# Substitutions in a minibinder against a swivel domain-containing protein

The target was the aconitase A/isopropylmalate dehydratase small subunit swivel domain-containing protein from Pseudomonadota.

Target sequence: MHDTIHDVIRGPVYKLGDDVNTDTQCSGKYLPGKDEAYIASQAFEGVSPGFASRFQPGGIIAAGTHFGINSSREQAVHILHRLGVAAIIAPSFGRQFFRNAINNGLLLIEFDTAGLAEGDVVTIDLANSELAAGGLRQALRPLSPQIRAILREGGLIPFLRKHPDWSMTE

Starting binder sequence: SDKEKLRKLTKKLVEILEAYRKPEDEEEDDDDDDDDDDDDDDEEKEEEFRKIREEYREAMEELEPLMKKQGKNIDWGIIDAIMGRR

In silico complex, binder last:
């Protein structure tokens, strides 16, 4: 039986703006020869100086529109995992970034973040498709059982290895 | 049986997905994003990816009806997005 923490994610918000490019801000694209620990330490410096140093594992990124715009590097998702990002909330995501995130077990939530502030504590309840912040509960677009199972296993490949019959339980 | 066929196709799909991801092992090069059509090395990579995408498409066309027949409700839009299908 999986623990219930994977169906409920709770953490402080770290805000980013619109049109964040994760190839340039969250990968080694311009950091040749650097390991992933160093790359992670520089994450989002171009759009939010000091982001990596203040980000605490288990935190939730709340971004503006088009998070991951023009972004294709799977390494960006690896860096986000290394930072301990529990989820990213944004009104919209770049298409390739969205693919890379789901394929590597990173939770993305489509949601209007204009009302969230840095440091707000957000609770994401996947089972009930709700987001709670500041005493308010708001509906989320439901995640299908398949997507939840894929995320639980850490991506599509580990899911299919464990569940070659595509079962959603156990 | 249909269940055995499903497991066999799923294993093939995993092999395809693994092959699709391998180019990132050697390093994070800056030509893998929305690439152009003029790079020699990128043409070899693009042909390899085209073959993988076609194998994936063929596998998915066989998997979809088997999944439906077994009552498994799969959000194929997400899986298609992962593989870069339009």
């Amino acid at each position: 039986m999986h623990d219930t923490i994977h169906d409920v994610i709770r953490g402080p918000v770290y805000k980013l703006g619109d049109d964040v490019n994760t190839d340039t801000q969250c990968s080694g694209k311009y950091l040749p020869g650097k390991d992933e620990a160093y790359i992670a330490s520089q994450a989002f410096e171009g759009v939010s100086p000091g982001f990596a140093s203040r980000f605490q594992p288990g935190g939730i990124i709340a971004a503006g529109t088009h998070f991951g715009i023009n972004s294709s590097r799977e390494q960006a998702v690896h860096i986000l995992h290394r930072l301990g990002v529990a989820a990213i909330i944004a009104p919209s995501f770049g298409r390739q970034f969205f693919r890379n995130a789901i394929n590597n077990g990173l939770l993305l939530i489509e949601f209007d973040t204009a009302g969230l502030a840095e440091g707000d504590v957000v609770t994401i309840d996947l089972a009930n498709s709700e987001l709670a912040a500041g005493g308010l509960r708001q509906a989320l677009r439901p995640l299908s059982p398949q997507i939840r199972a894929i995320l639980r296993e850490g991506g599509l490949i580990p899911f299919l290895r464990k569940h070659p019959d595509w079962s959603m339980t156990e | 049986s249909d269940k055995e066929k499903l497991r066999k196709l799923t294993k093939k799909l995993v092999e395809i997905l693994e092959a699709y991801r391998k180019p990132e092992d050697e390093e994070e090069d800056d030509d893998d994003d929305d690439d152009d059509d003029d790079d020699d090395d990128d043409e070899e990579k693009e042909e390899e990816f085209r073959k993988i995408r076609e194998e994936y498409r063929e596998a998915m066309e066989e998997l979809e009806p088997l999944m439906k027949k077994q009552g498994k409700n799969i959000d194929w839009g997400i899986i298609d997005a992962i593989m870069g299908r339009r």

All structures and effects on binding reported here were computed, not measured in an experiment.

## The acidic loop and helices 1 and 4

The first candidate carried Glu28Asp in the binder's acidic loop, and its predicted binding was about as strong as that of the starting design. The backbone of Glu28 had hydrogen-bonded to target Arg73, whereas Asp28 made no consistent contact, suggesting that this bond contributed little. The starting design remained the running best.

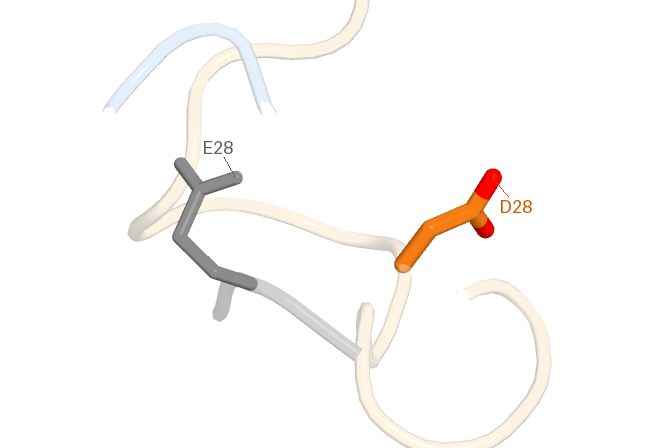
Glu28Asp is overlaid with the old side chain in gray and the new in orange; target residues, blue in other close-ups, are too distant to appear. The close-ups each come from a single predicted structure, whose polar contacts are dashed; the text counts only contacts that most of the models share.

With Arg7Lys applied in binder helix 1, binding was expected to persist essentially unchanged. Arg7 had rested against target Pro164 and formed a salt bridge with Asp165. Lysine kept the positive charge but, in a shifted pose, touched only Pro164. The salt bridge appeared dispensable, and the substitution was not carried forward.

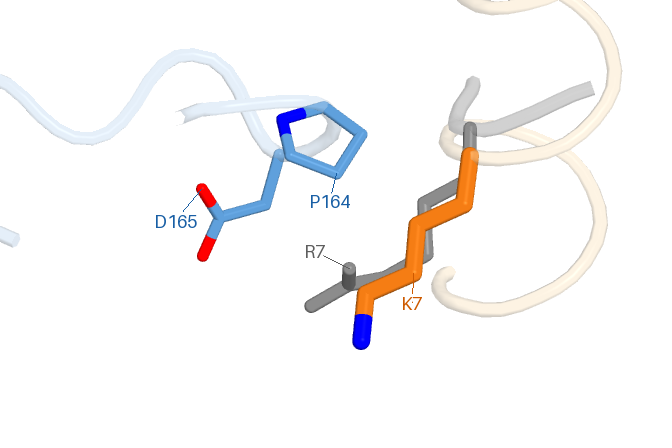
Arg7Lys is shown beside target Pro164 and Asp165.

The Ile78Met candidate, altered in helix 4, was predicted to bind about as well as the running best. Ile78 had contacted target Phe98 and Ile147, and the more flexible methionine retained only Ile147, while binder Ile82 parted from target Arg99. These losses carried no evident cost, and isoleucine stayed.

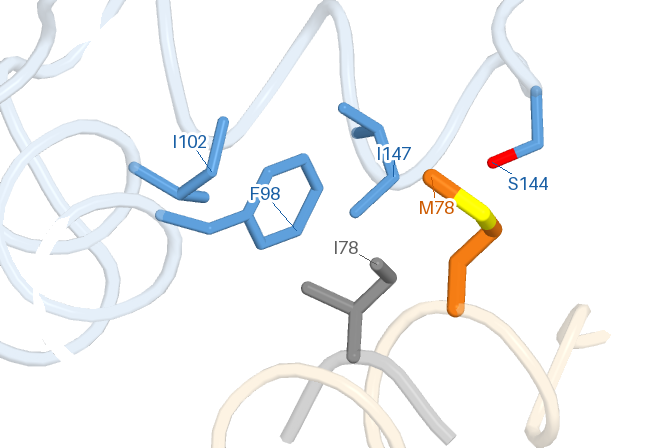
Ile78Met is shown with target Phe98, Ile102, Ser144 and Ile147.

## The loop before helix 4 and the helical faces

Once the binder acquired Asn73Tyr, in the loop before helix 4, the modelled complex was far more stable. Both residues hydrogen-bonded through the backbone to target Gln146, so the local contact did not explain the gain. The pose shifted, however: binder Ile78 gained a backbone hydrogen bond to target Asn103 and binder Ile79 reached target Leu156, although Leu13, Leu17 and Ile78 of the binder each lost some packing. Tyrosine may have acted by reseating helix 4. This candidate became the running best.

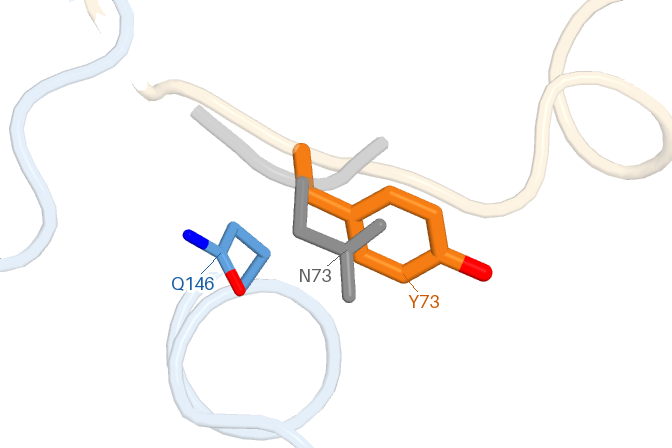
Asn73Tyr is shown near target Gln146, with the old binder laid onto the new pose.

In the Lys72Ala candidate, predicted binding was far weaker than in the running best. Lys72, in the same loop, had donated a hydrogen bond to the backbone of target Asp165, which alanine's methyl group cannot do. That loss may have mattered, but the candidate could not be placed reliably on the target, so its contacts were unknown. Lysine was kept.

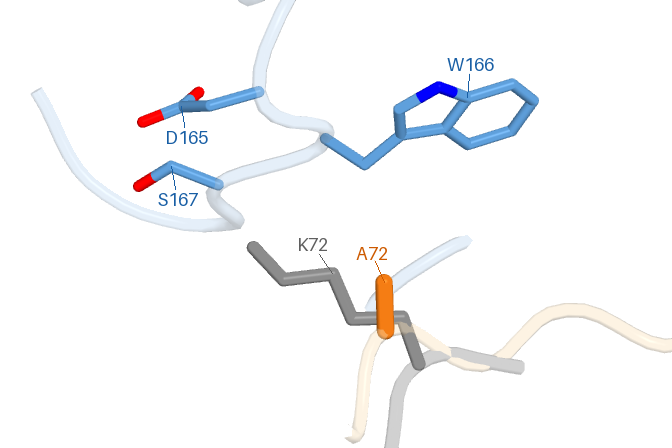
Lys72Ala is laid onto the earlier pose beside target Asp165, Trp166 and Ser167.

When Ala81Gln was applied in helix 4, the association was expected to weaken greatly. Ala81 had sat against target Arg99, whereas glutamine only grazed Phe98 and Arg99. The pose shifted, separating binder Ile78 from target Ile102 and Asn103, and binder Ile79 from target Leu156. The longer side chain probably kept the helix from lying close, and it was not adopted.

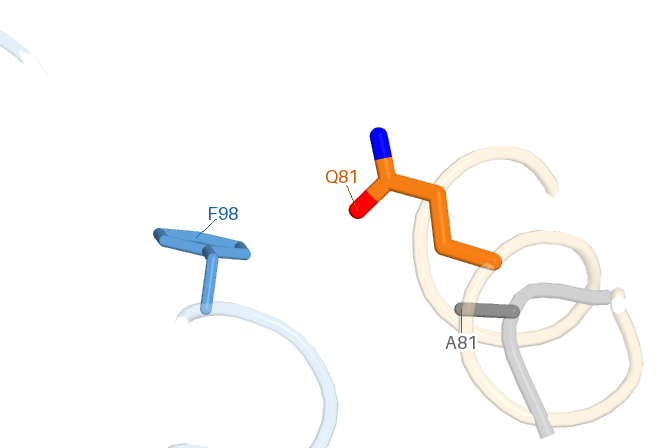
Ala81Gln is shown near target Phe98, with the old binder laid onto the new pose.

The Lys72Arg candidate was predicted to bind far less avidly than the running best. Arginine preserved both the charge and the hydrogen bond to the backbone of target Asp165, so the contacts did not account for the drop. Together with the alanine result, this suggested a preference for the particular shape of lysine, which was retained.

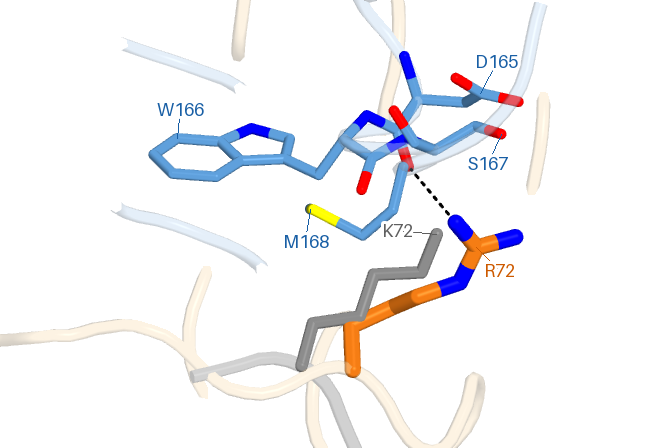
Lys72Arg is shown with target Asp165, Trp166, Ser167 and Met168.

After the binder acquired Tyr73Ser, the computed complex was far less stable. Serine only brushed target Gln146, and the backbone hydrogen bond from binder Ile78 to target Asn103 disappeared. Binder Leu13 and Leu17 regained their original contacts with target Leu160 and Leu156, respectively. This resembled a partial return to the starting arrangement, as though a small polar residue could not sustain the newer one. Tyr73 stayed.

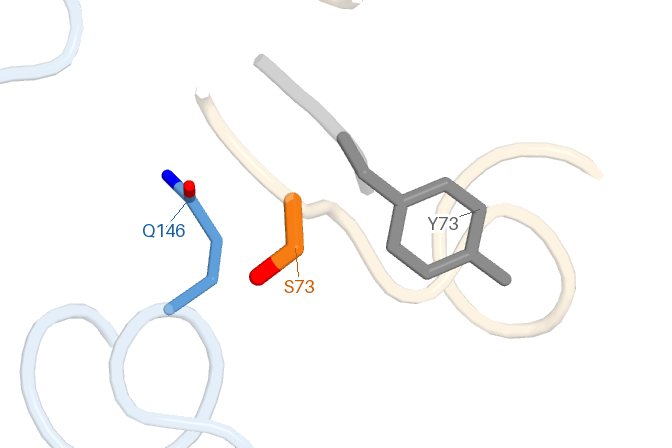
Tyr73Ser is shown next to target Gln146.

In the Leu17Lys candidate, altered in helix 1, the modelled interaction was far weaker than in the running best. Leu17 had lain against target Ile157, a nonpolar side chain that offers nothing to compensate for burying a charge. This mismatch was a plausible cause, although no dependable structure of the complex emerged to support it. Leucine was kept.

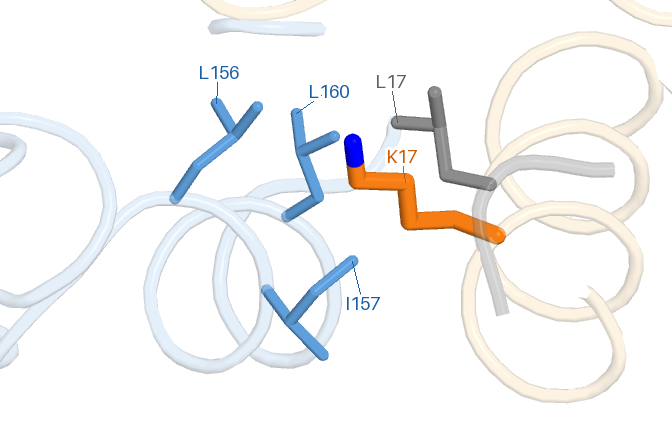
Leu17Lys is shown with target Leu156, Ile157 and Leu160.

With Tyr73Phe applied, predicted binding persisted at about the same level. Phenylalanine touched target Gln146 only lightly, without the backbone hydrogen bond, and the other contacts held. Since both aromatic residues fared far better than asparagine or serine, the ring seemed to matter more than the hydroxyl group or that bond. The running best retained tyrosine.

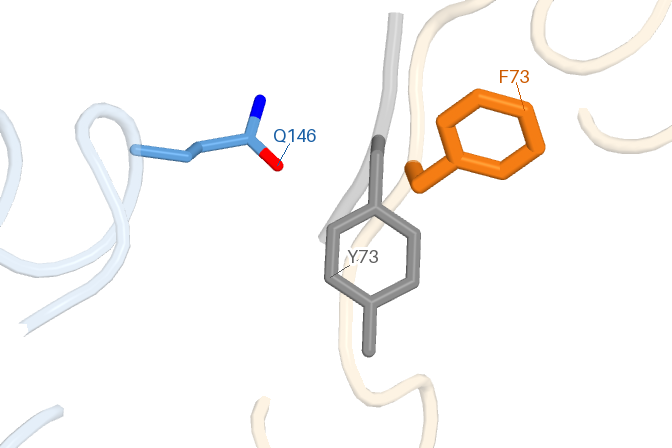
Tyr73Phe is shown beside target Gln146.

## Helix 4 and the C-terminal tail

The Ile79Leu candidate was expected to bind less avidly than the running best. Either isomer contacted target Leu156 and Trp166, and binder Leu13 and Leu63 gained contact with Trp166, but binder Ile78 lost its backbone hydrogen bond to target Asn103. Moving the side chain's branch point may have nudged helix 4 out of position for that bond. Ile79 was retained.

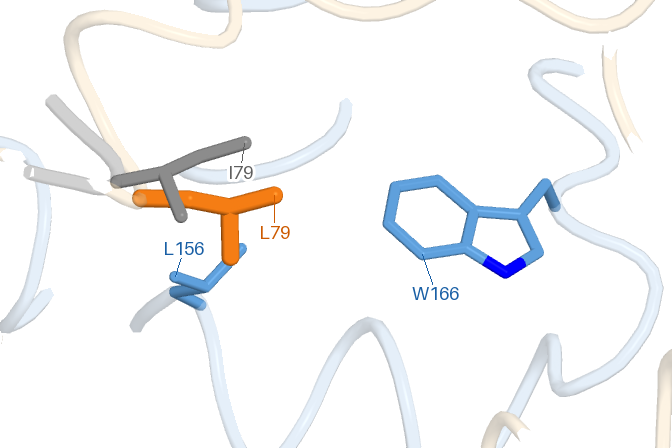
Ile79Leu is shown with target Leu156 and Trp166.

When the binder acquired Arg85Lys, in its C-terminal tail, the modelled complex was about as stable as before. Arginine had skimmed target Gln96, and lysine made similarly marginal contact with target Ser72. Elsewhere, binder Glu24 met target His78 without evident benefit. The tail seemed only loosely engaged in this design, and arginine stayed.

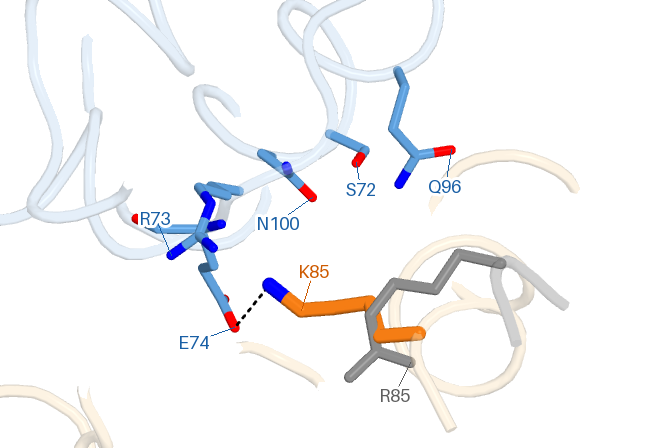
Arg85Lys is shown with target Ser72, Arg73, Glu74, Gln96 and Asn100.

In the Ile78Leu candidate, predicted binding was stronger than in the running best. Isoleucine had contacted target Ile102 and Ile147. Leucine left Ile147 and settled against Arg99, Ile102 and Asn103, keeping the backbone hydrogen bond to Asn103. Binder Leu13 gained target Trp166, while binder Ile79 lost Leu156 and Trp166, and binder Ile82 lost Asn103. Leucine branches farther from the backbone and may have fitted this target helix well enough to outweigh those losses. The candidate became the running best.

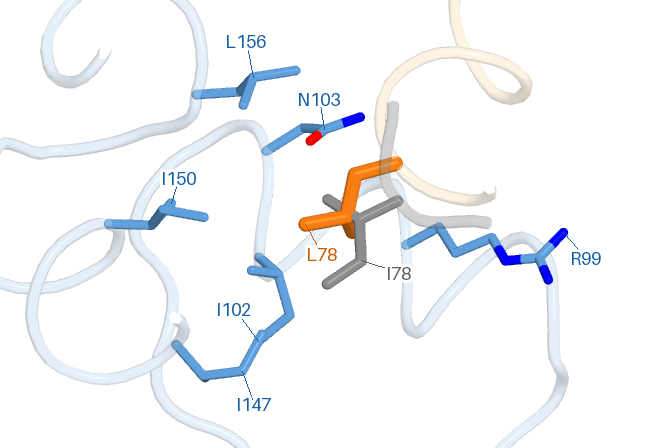
Ile78Leu is shown among target Arg99, Ile102, Asn103, Ile147, Ile150 and Leu156.

## Packing along helices 1, 3 and 4

When Val14Ile was applied in helix 1, binding was expected to weaken sharply. Both residues contacted target Leu160 and Arg161, but the pose shifted. Binder Lys11 left target Pro164, and binder Leu78 lost its contact with Arg99 and its hydrogen bond to Asn103. New packing by binder Leu17 and Arg21 did not compensate. The site apparently had little room for an extra carbon, and valine was kept.

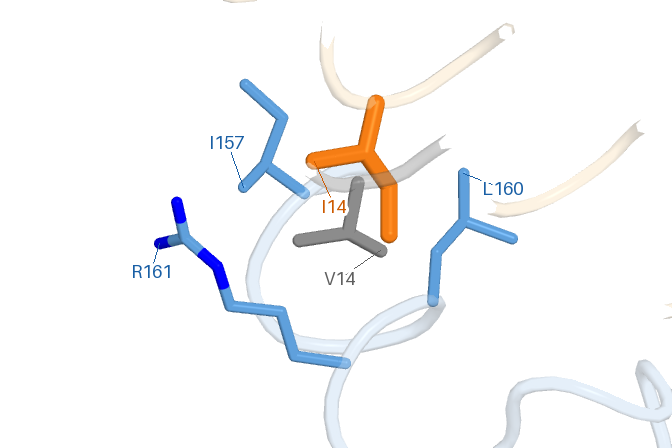
Val14Ile is shown with target Ile157, Leu160 and Arg161.

The Glu18Leu candidate, altered one helical turn farther along, was predicted to bind far less avidly than the running best. Glu18 had both leaned on target Ile157 and formed a salt bridge with Arg161; leucine preserved only the packing. The pose moved, with losses that included the contacts of binder Lys72 with target Trp166 and binder Ile74 with target Gln146. The charge pair probably helped hold the binder in register, and Glu18 stayed.

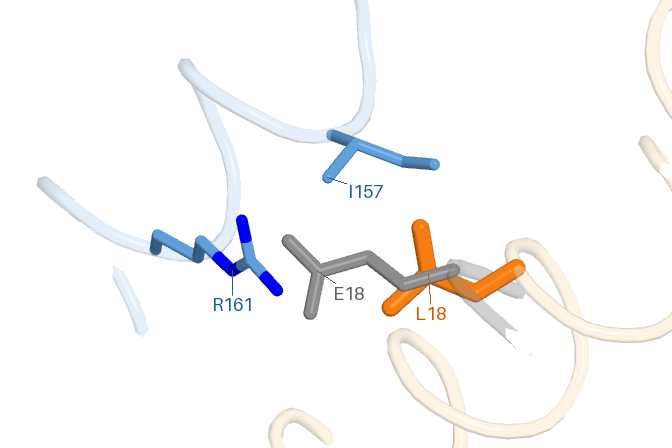
Glu18Leu is shown beside target Ile157 and Arg161.

Once the binder acquired Ala81Phe in helix 4, the computed complex was far less stable. Phenylalanine added target Phe98 to the existing contact with Arg99, but the pose shifted and binder Ile74 parted from target Gln146. Because polar glutamine and nonpolar phenylalanine both fared poorly here, size was the likelier problem. Alanine was retained.

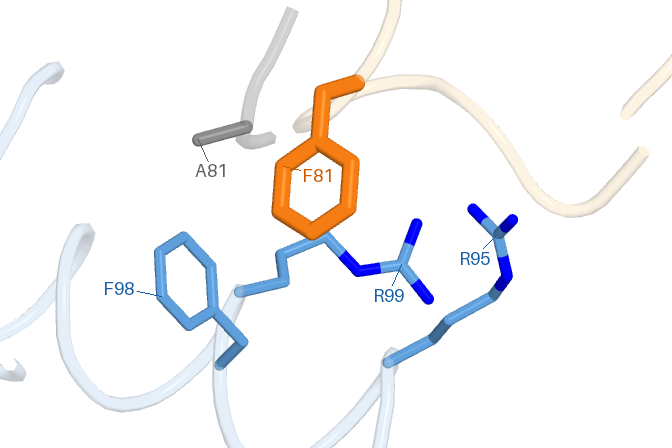
Ala81Phe is shown with target Arg95, Phe98 and Arg99, with the old binder laid onto the new pose.

In the Met67Phe candidate, altered in helix 3, predicted binding was far weaker than in the running best. Both side chains lay against target Trp166, but binder Lys72 lost its own contact with that tryptophan. Binder Lys11 also left target Pro164, and a salt bridge that binder Arg85 had by then formed with target Glu74 broke. The rigid ring may have fitted around Trp166 less readily than flexible methionine, which was kept.

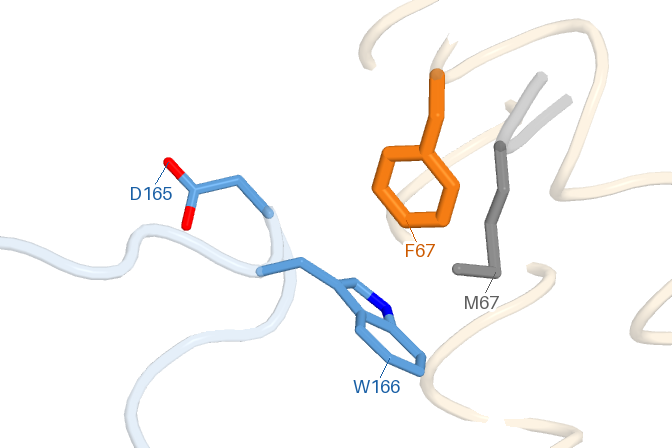
Met67Phe is shown next to target Asp165 and Trp166.

## The interface as a whole

The best design overall combined Asn73Tyr and Ile78Leu, and it was predicted to bind far better than the starting design, with a confidently modelled interface.

Final binder sequence: SDKEKLRKLTKKLVEILEAYRKPEDEEEDDDDDDDDDDDDDDEEKEEEFRKIREEYREAMEELEPLMKKQGKYIDWGLIDAIMGRR

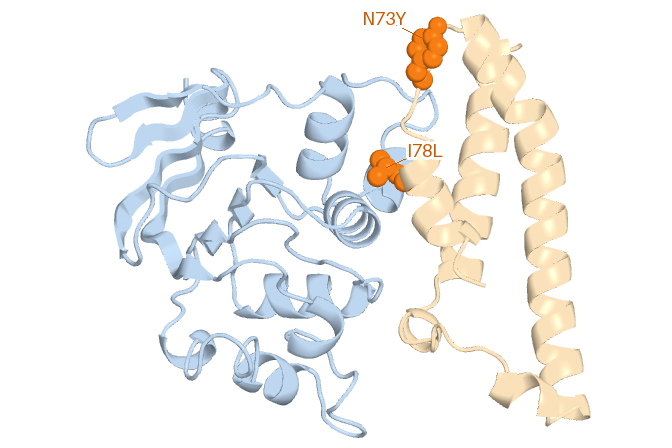
The final complex is shown with the target in pale blue, the binder in pale orange and the side chains from Asn73Tyr and Ile78Leu as orange spheres.

The predictions favored a binder that covered target Ile157, Leu160 and Trp166 with closely fitting nonpolar side chains. Binder Leu6, Leu13, Met67 and Ile74 surrounded the tryptophan, while Val14 and Leu17 met the adjoining target helix. Among the residues compared, small valine was preferred at position 14, uncharged leucine at 17 and flexible methionine at 67. Polar contacts bordered this patch, with glutamate favored at 18 opposite target Arg161 and lysine at 72 against the backbone of target Asp165. Binder Thr10 hydrogen-bonded to target Pro164 and Trp166, and binder Arg21 engaged target Glu74 and Asn104, but neither was varied.

Around helix 4, the predictions favored an aromatic residue at 73, leucine at 78 against target Arg99, Ile102 and Asn103, isoleucine at 79, and a residue as small as alanine at 81. Charge-preserving substitutions at 7, 28 and 85 made little difference in the designs where they were tried. The changes to avoid, by these predictions, were added bulk at 14, 67 or 81, a positive charge at 17, loss of the acid at 18, a small polar residue at 73, and even the conservative exchanges Lys72Arg and Ile79Leu.